# Designing a minibinder against a Deinococcus AfsR/SARP family transcriptional regulator

Target sequence: MNLRTLGDLSVEGVTFRREKVLLLLAFLCVEGPQPRRRLADLFWPDAANPMNSLAQHLVHLRGLGGALTEDGPRVAAGTAGAAQEGGALRCDACDLREAVRRGRPQDAADLYRGPFLDSLTIPLGADLEEWVFDTRETVARDARTALTTLAAQAAAHGNAAHAGDLAARALTLPGAPPPTNWNSRACTTC

Starting binder sequence: MTVKERAKGKSLKGKLEVIKEIGKEGKEDFKEEVKWYKKLAIKEIEKFAKRHGPGSEKTKEFIKELGEIFILLLAFSLPAYISMFINEVKIILS

This is the structural model for those sequences.
């Protein structure tokens, strides 16, 4: 199962429209195992019964199969396959972080399709909103690091034009379009 | 119009004038590209500073990071523009 969080919020090959359920899954992927009480208070800070609201959302995650592991008061994303490459659940934001840590900048650059949770439409409590923005900034910094590494590699191989394009992309993530006023020397229809 | 079309049928003197025009146009194109990316980077810095405070250590680090990348953009893009100009000159004089 592949959870997309960069430029989107979806599970590949599944039409699943419950954004808050997917946000909960994304949080567990990025932050690791969490106490139920912390999740309840974080995701439903104004609810009369946050633990009940969490329980209802966990039902939907259990329905996805392989999306949730429960161990007493704690829950985690996926199965015990965290030590296995290609476990039951993959998250693009986690894969990007790992690609950067392992010195695989092309893999990281290919994974960055847009800002973390850019498509999110539901209202969030202050703490969860801050987490989204902090995570968005961290992922963007990792993507910029990957792109500048690739730019240096391209320059070292004599490909200055490609290095310049990679540096330009890094400068203005999620990737700036070409300047609209560049002249006929390039392409008037691009 | 392609550089080949601009130089078609011209004398050597006419071809040298096209080269001069192309050089001026390329210089202005590079300046406008640099200006565009600078403007976009400043917008990103402003958004970051609004969230973290313009004098914060996080904002200072972000400005430094984007500044270094902007320098890399300049360092890589200028040779690319020079190479394109040289190739256009070769086409005009062929």
């Amino acid at each position: 199962m592949n959870l997309r969080t960069l430029g989107d919020l979806s599970v590949e090959g599944v039409t699943f429209r419950r954004e808050k359920v997917l946000l909960l899954l994304a949080f567990l992927c990025v932050e690791g195992p969490q106490p139920r009480r912390r999740l309840a208070d974080l995701f439903w800070p104004d609810a009369a019964n946050p633990m009940n609201s969490l329980a209802q959302h966990l039902v939907h995650l259990r329905g996805l199969g392989g999306a949730l592991t429960e161990d007493g008061p704690r829950v985690a994303a996926g199965t015990a396959g965290a030590a296995q490459e290609g476990g039951a659940l993959r998250c693009d934001a986690c894969d990007l972080r790992e690609a950067v840590r392992r010195g695989r900048p092309q893999d990281a650059a290919d994974l960055y399709r847009g800002p973390f949770l850019d498509s999110l439409t539901i209202p969030l409590g202050a703490d969860l909103e801050e987490w989204v923005f902090d995570t968005r900034e961290t992922v963007a910094r990792d993507a910029r690091t990957a792109l500048t590494t690739l730019a240096a590699q391209a320059a070292a191989h004599g490909n200055a034009a490609h290095a310049g394009d990679l540096a330009a992309r890094a400068l203005t993530l999620p990737g700036a379009p070409p300047p609209t006023n560049w002249n006929s020397r390039a392409c008037t229809t691009c | 119009m392609t550089v080949k079309e601009r130089a078609k049928g011209k004398s050597l003197k006419g071809k040298l004038e096209v080269i001069k025009e192309i050089g001026k146009e390329g210089k202005e194109d590079f300046k406008e590209e640099v200006k565009w990316y600078k403007k976009l980077a400043i917008k990103e810095i402003e958004k970051f500073a609004k969230r973290h405070g313009p004098g914060s250590e996080k904002t200072k680090e972000f400005i430094k990071e984007l500044g270094e990348i902007f320098i890399l953009l300049l360092a890589f893009s200028l040779p690319a523009y020079i190479s394109m100009f040289i190739n256009e000159v070769k086409i005009i004089l062929s």

Every structure and binding effect described here was predicted by computation, not measured.

## 1. Ser77Arg

The Ser77Arg mutant was evaluated, and the predicted verdict was beneficial. Serine, on the binder's third helix, had only grazed target Gly164. Arginine reached far enough to form a salt bridge with target Asp165 and lie against Trp182. Its positive tip and long stem probably suited this pairing of an acid and an aromatic ring. The mutant became the working design.

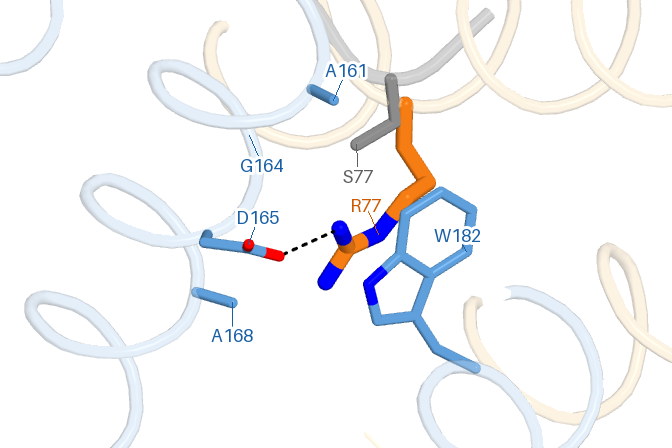
Ser77Arg near target Gly164, Asp165 and Trp182, with the old side chain gray, the new one orange and target residues blue. The close-ups each come from a single predicted structure, whose polar contacts are dashed; the discussion ignores those that don't recur across predictions.

## 2. Ile69Gln, Ala75Gly, Pro79Leu

Swapping in Ile69Gln, Ala75Gly and Pro79Leu gave a stronger predicted binder. Gln69 kept isoleucine's contact with target Arg144, gave up Thr148, Ala170 and Leu171, and hydrogen-bonded to Thr145. Leu79 reached target Ala160, which proline had not, while position 75 stayed out of contact. Binder Glu65 also moved its salt bridge from target Arg144 to Arg141. Removing a proline may have steadied the third helix, but no replacement could be credited alone. All three were carried forward.

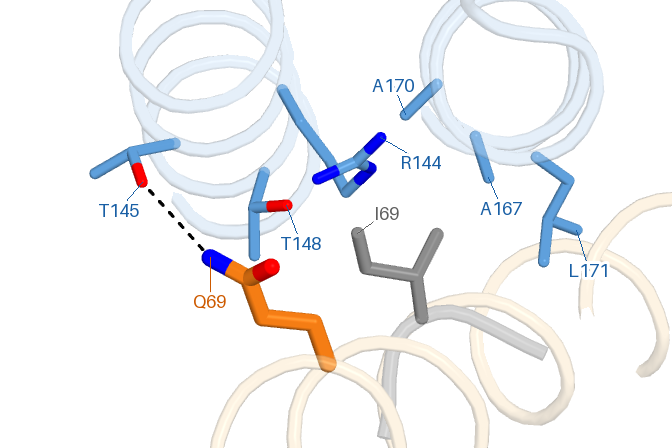
Ile69Gln with target Arg144, Thr145, Thr148 and Leu171.

## 3. Tyr37Phe, Phe76Ser, Ser83Met

Modeled next were Tyr37Phe, Phe76Ser and Ser83Met, which appeared to impair binding severely; no reliable complex emerged. In the working design, Tyr37 rested on target Leu171 and Thr172, Ser83 skimmed Ala160, and Phe76 covered Ala151, Ala152, Ala155 and Ala163. A small, polar serine would leave that alanine patch exposed, a plausible but unisolated cause. The mutant was dropped.

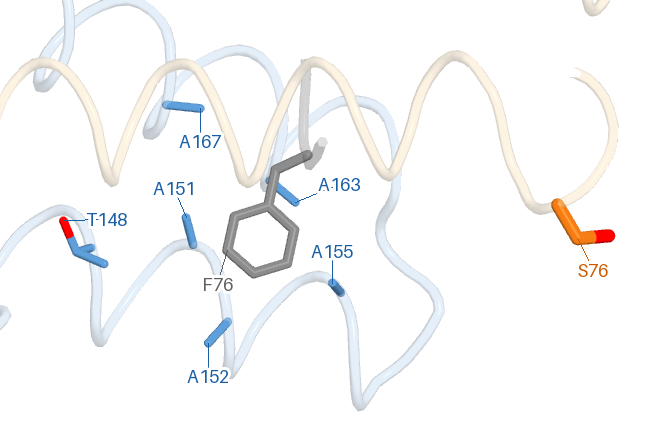
Phe76Ser, laid onto the earlier design's pose, with target Ala151, Ala152, Ala155 and Ala163.

## 4. Tyr37Met, Leu79Phe, Met84Gln

What Tyr37Met, Leu79Phe and Met84Gln did to predicted binding was weaken it. Met37 and Phe79 kept their predecessors' target partners. Gln84, however, lost methionine's hold on target Trp182, Arg185 and Ala186, and binder Arg77 lost its salt bridge. A polar amide probably covered that surface less well than a greasy methionine. The working design stood.

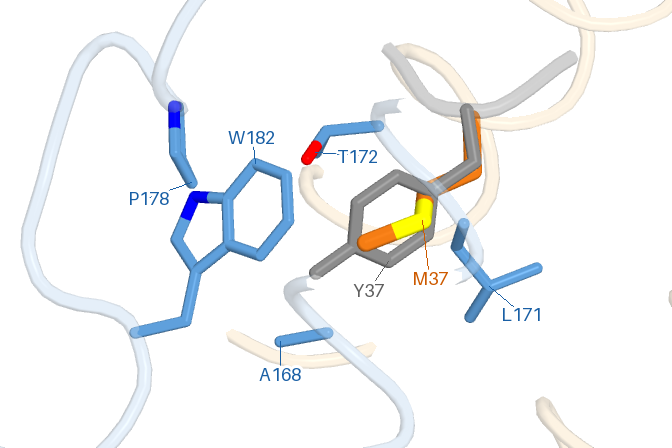
Tyr37Met with target Leu171 and Thr172.

## 5. Asp29Glu, Glu33Tyr, Arg51His

For Asp29Glu, Glu33Tyr and Arg51His, the computed verdict was strongly detrimental. Two formerly marginal positions gained contacts: Glu29 paired with target Arg185, and Tyr33 lay against Pro179 and Trp182. But His51, though touching target Glu130 and Phe133, lost arginine's salt bridges to Glu130, Asp134 and Glu137. Short and mostly uncharged, histidine seemed a poor match for this acidic cluster. None was kept.

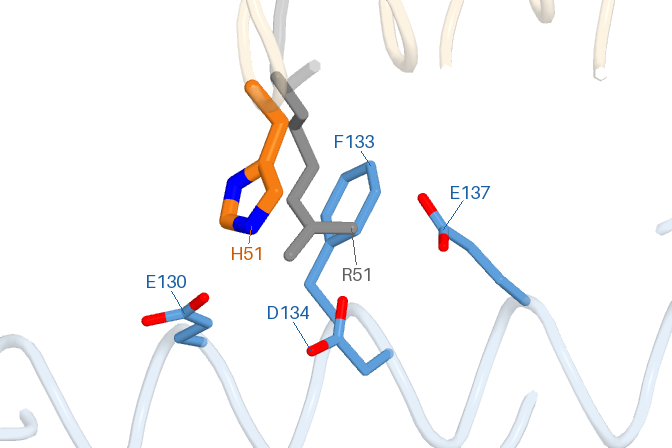
Arg51His with target Glu130, Phe133, Asp134 and Glu137.

## 6. Ile22Leu

With Ile22Leu swapped in, the mutant was predicted to bind much like the working design. Isoleucine had brushed target Arg185, and leucine made a backbone hydrogen bond to it, a kind of bond that needs no particular side chain. Ile22 stayed.

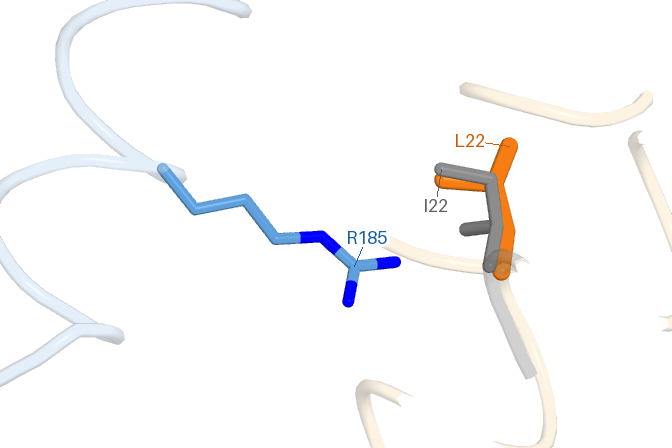
Ile22Leu beside target Arg185.

## 7. Glu25Ala

The replacement modeled here, Glu25Ala, appeared to leave binding essentially unaffected. Both side chains merely grazed target Arg185, so the glutamate's charge was probably contributing little. Glu25 was retained.

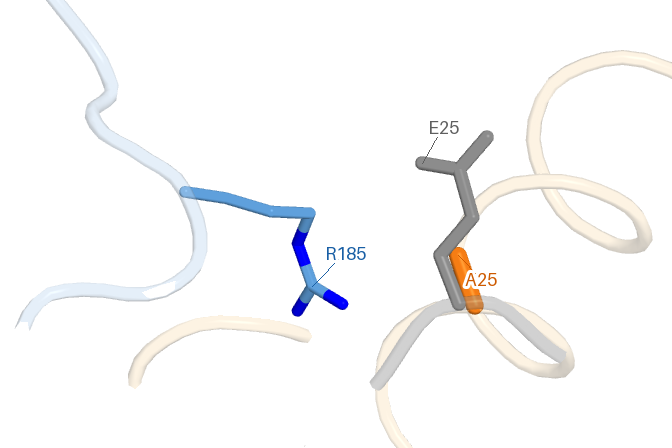
Glu25Ala beside target Arg185.

## 8. Met1Pro

Met1Pro left predicted binding about where it was. Neither residue at the binder's amino terminus made lasting contact with the target, and the replacement was not adopted.

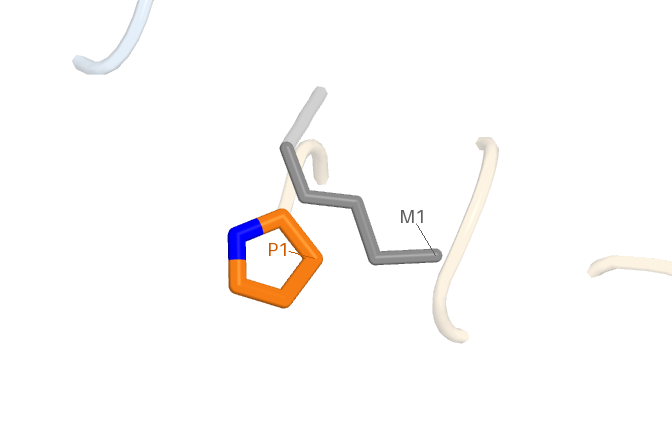
Met1Pro, with no target residue close enough to draw.

## 9. Glu25Pro, Leu40Ile, Ala80Pro

The mutant with Glu25Pro, Leu40Ile and Ala80Pro was predicted to be much poorer, and it could not be placed reliably on the target. Previously, Leu40 had touched target Thr172 and Ala80 had met Trp182. Proline lacks the backbone hydrogen that helices rely on, so introducing one into each binding helix may have distorted both. The mutant was discarded.

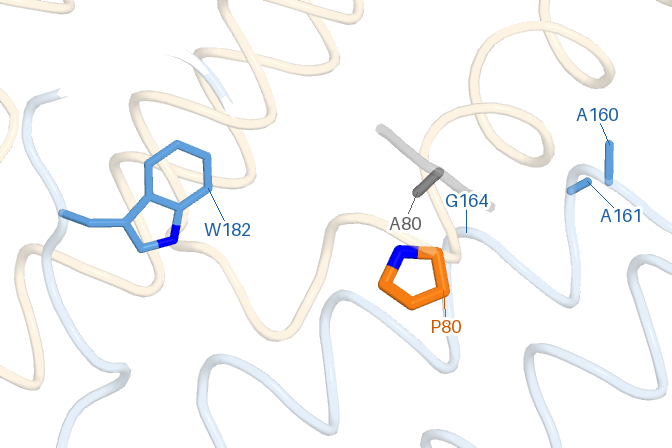
Ala80Pro near target Ala161, Gly164 and Trp182.

## 10. Glu33Ala, Glu65Asp, Met84Glu

Swapping in Glu33Ala, Glu65Asp and Met84Glu produced a far weaker predicted binder, with no trustworthy arrangement on the target. Glu33 had been peripheral, but the shorter Asp65 may have struggled to reach target Arg141, and Glu84 put a charge where methionine had covered Trp182 and Ala186. The latter echoed mutant 4, although neither isolated position 84. The working design remained.

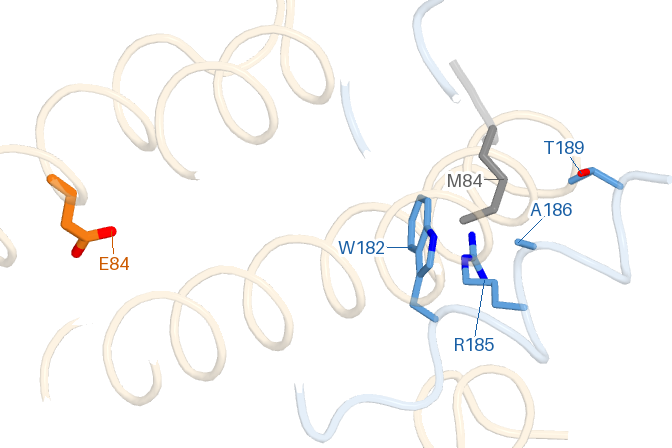
Met84Glu, laid onto the earlier design's pose, with target Trp182, Arg185 and Ala186.

## 11. Glu33Asp, Ala80Ile, Glu88Tyr

In the model, Glu33Asp, Ala80Ile and Glu88Tyr together impaired binding. Asp33 made no steady contact, and Tyr88 forfeited glutamate's salt bridge to target Arg185. The bulkier Ile80 met target Ala161 and Gly164 instead of Trp182. It may have nudged the third helix, since binder Leu74, Arg77 and Leu79 each lost an interaction. These replacements were set aside.

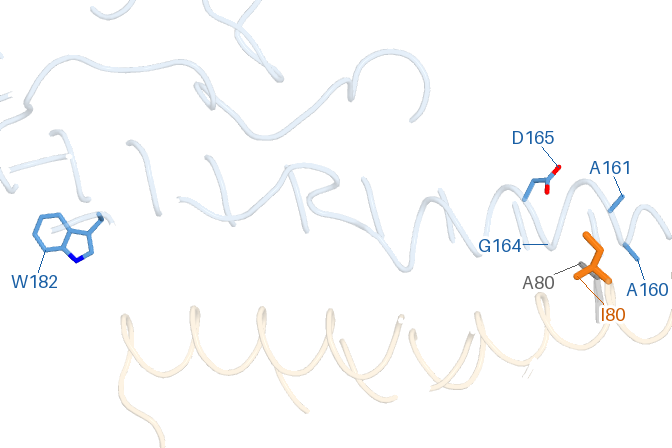
Ala80Ile with target Ala161, Gly164 and Trp182.

## 12. Tyr81Leu

Tyr81Leu made little difference to computed binding. Leucine lost tyrosine's contact with target Trp182, while binder Glu33 picked one up. Binder Arg77 also lost its bonds to target Gly164 and Asp165, suggesting that its salt bridge was not indispensable. Tyr81 stayed.

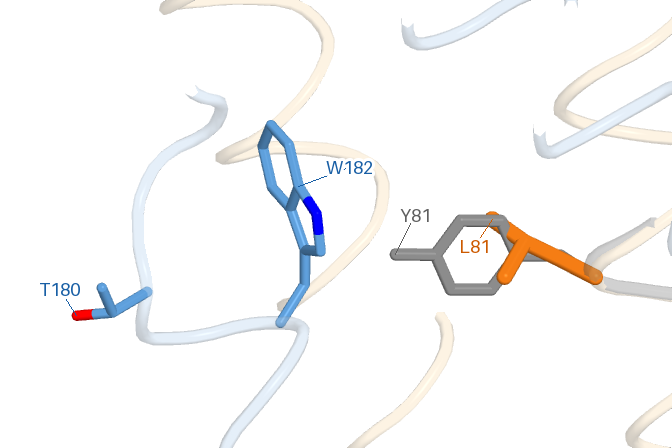
Tyr81Leu near target Thr180 and Trp182.

## 13. Glu33Ile, Arg51Met, Leu66Ala

Glu33Ile, Arg51Met and Leu66Ala were assessed together, and the predicted verdict was sharply detrimental. Ile33 gained contact with target Trp182, but Ala66 no longer reached Arg144. Met51 lay against target Glu130 and Phe133 yet could form no salt bridges. Binder His52 and Gln69 lost their hydrogen bonds, and binder Glu44 sat near the like-charged target Glu137. As in mutant 5, the missing positive charge was a likely contributor. Nothing was carried forward.

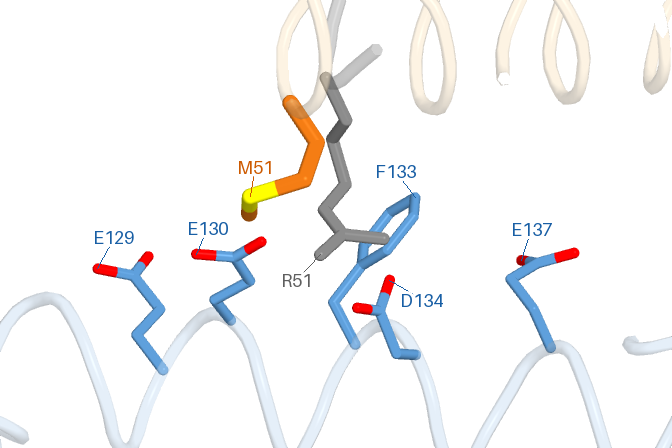
Arg51Met with target Glu130, Phe133, Asp134 and Glu137.

## 14. Asp29Tyr, Trp36Val, Glu44Asn

With Asp29Tyr, Trp36Val and Glu44Asn, the mutant ended up roughly level with the working design in predicted binding. Val36 lost tryptophan's contact with target Pro178 and Pro179. Tyr29 found target Asn181, and Asn44 traded contact with target Pro174 for a hydrogen bond to the Leu173 backbone. Gains may have offset losses, or these loop contacts may have mattered little. The working design was unchanged.

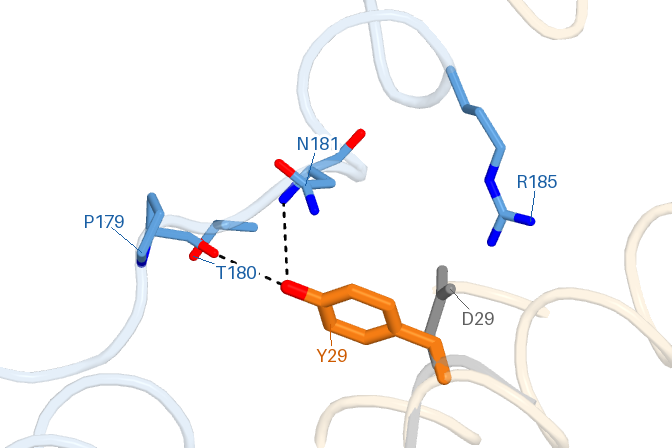
Asp29Tyr near target Pro179, Asn181 and Arg185.

## 15. Glu44Leu

Modeled on its own, Glu44Leu appeared to impair binding. Leucine touched target Pro174 just as glutamate had, so the local contact did not explain the decline. Elsewhere, despite some new contacts, binder Arg51 lost all its salt bridges. The cost was probably indirect, arising from a small shift of the second helix. Glu44 was kept.

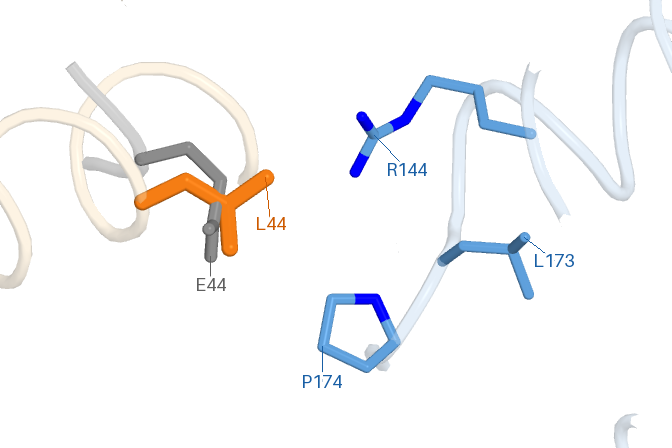
Glu44Leu with target Leu173 and Pro174.

## 16. Tyr37Phe, Leu74Tyr, Leu79Phe

Tyr37Phe, Leu74Tyr and Leu79Phe greatly weakened predicted binding, leaving no dependable model of the complex. Tyr37 and Leu74 had both touched target Leu171, and Leu79 had touched Ala160. Phe79 had been accommodated in mutant 4, so crowding by Tyr74 or loss of the Tyr37 hydroxyl seemed likelier causes. Tyr37Phe had also appeared in mutant 3 but was never tested alone. The mutant was dropped.

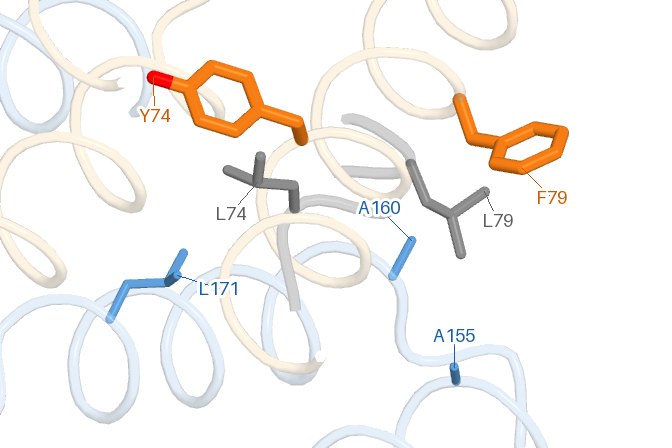
Leu79Phe and Leu74Tyr, laid onto the earlier design's pose, with target Ala155, Ala160 and Leu171.

## What the predictions favored

The best design was mutant 2, carrying Ile69Gln, Ala75Gly, Ser77Arg and Pro79Leu. It was predicted to bind far better than the starting binder, with a confidently modeled interface.

Final binder sequence: MTVKERAKGKSLKGKLEVIKEIGKEGKEDFKEEVKWYKKLAIKEIEKFAKRHGPGSEKTKEFIKELGEQFILLLGFRLLAYISMFINEVKIILS

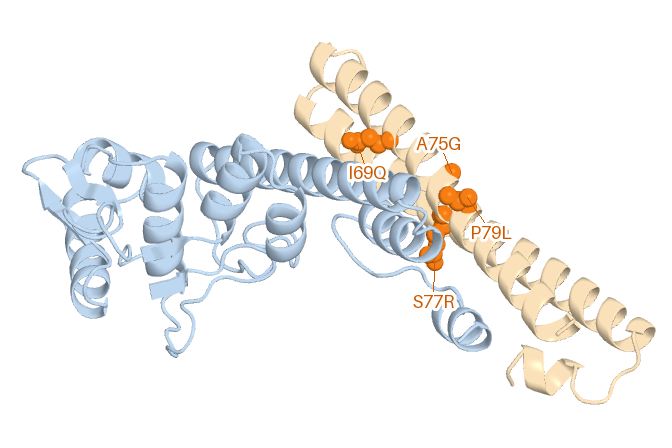
The final complex, with the target pale blue, the binder pale orange and the changed side chains as orange spheres.

The predictions favored a nonpolar center: binder Phe76 over the target's alanine patch, Leu79 against Ala160, and Tyr37, Phe70, Leu73 and Leu74 around Leu171. Beside target Trp182, they favored a long arginine at binder position 77, a small residue at 80 and a hydrophobic one at 84.

Around that center, they favored complementary polar groups: binder Arg51 facing target Glu130, Asp134 and Glu137, binder Glu65 and Glu88 facing target Arg141 and Arg185, and binder Gln69 bonding to target Thr145. Binder positions 1, 22, 25 and 81 tolerated the single replacements tried.

The predictions argued against removing the charge at binder position 51, placing leucine at 44, making 76 or 84 polar, enlarging 74 or 80, and adding prolines to the binding helices. Except for Glu44Leu, those cautions were inferred from combined replacements.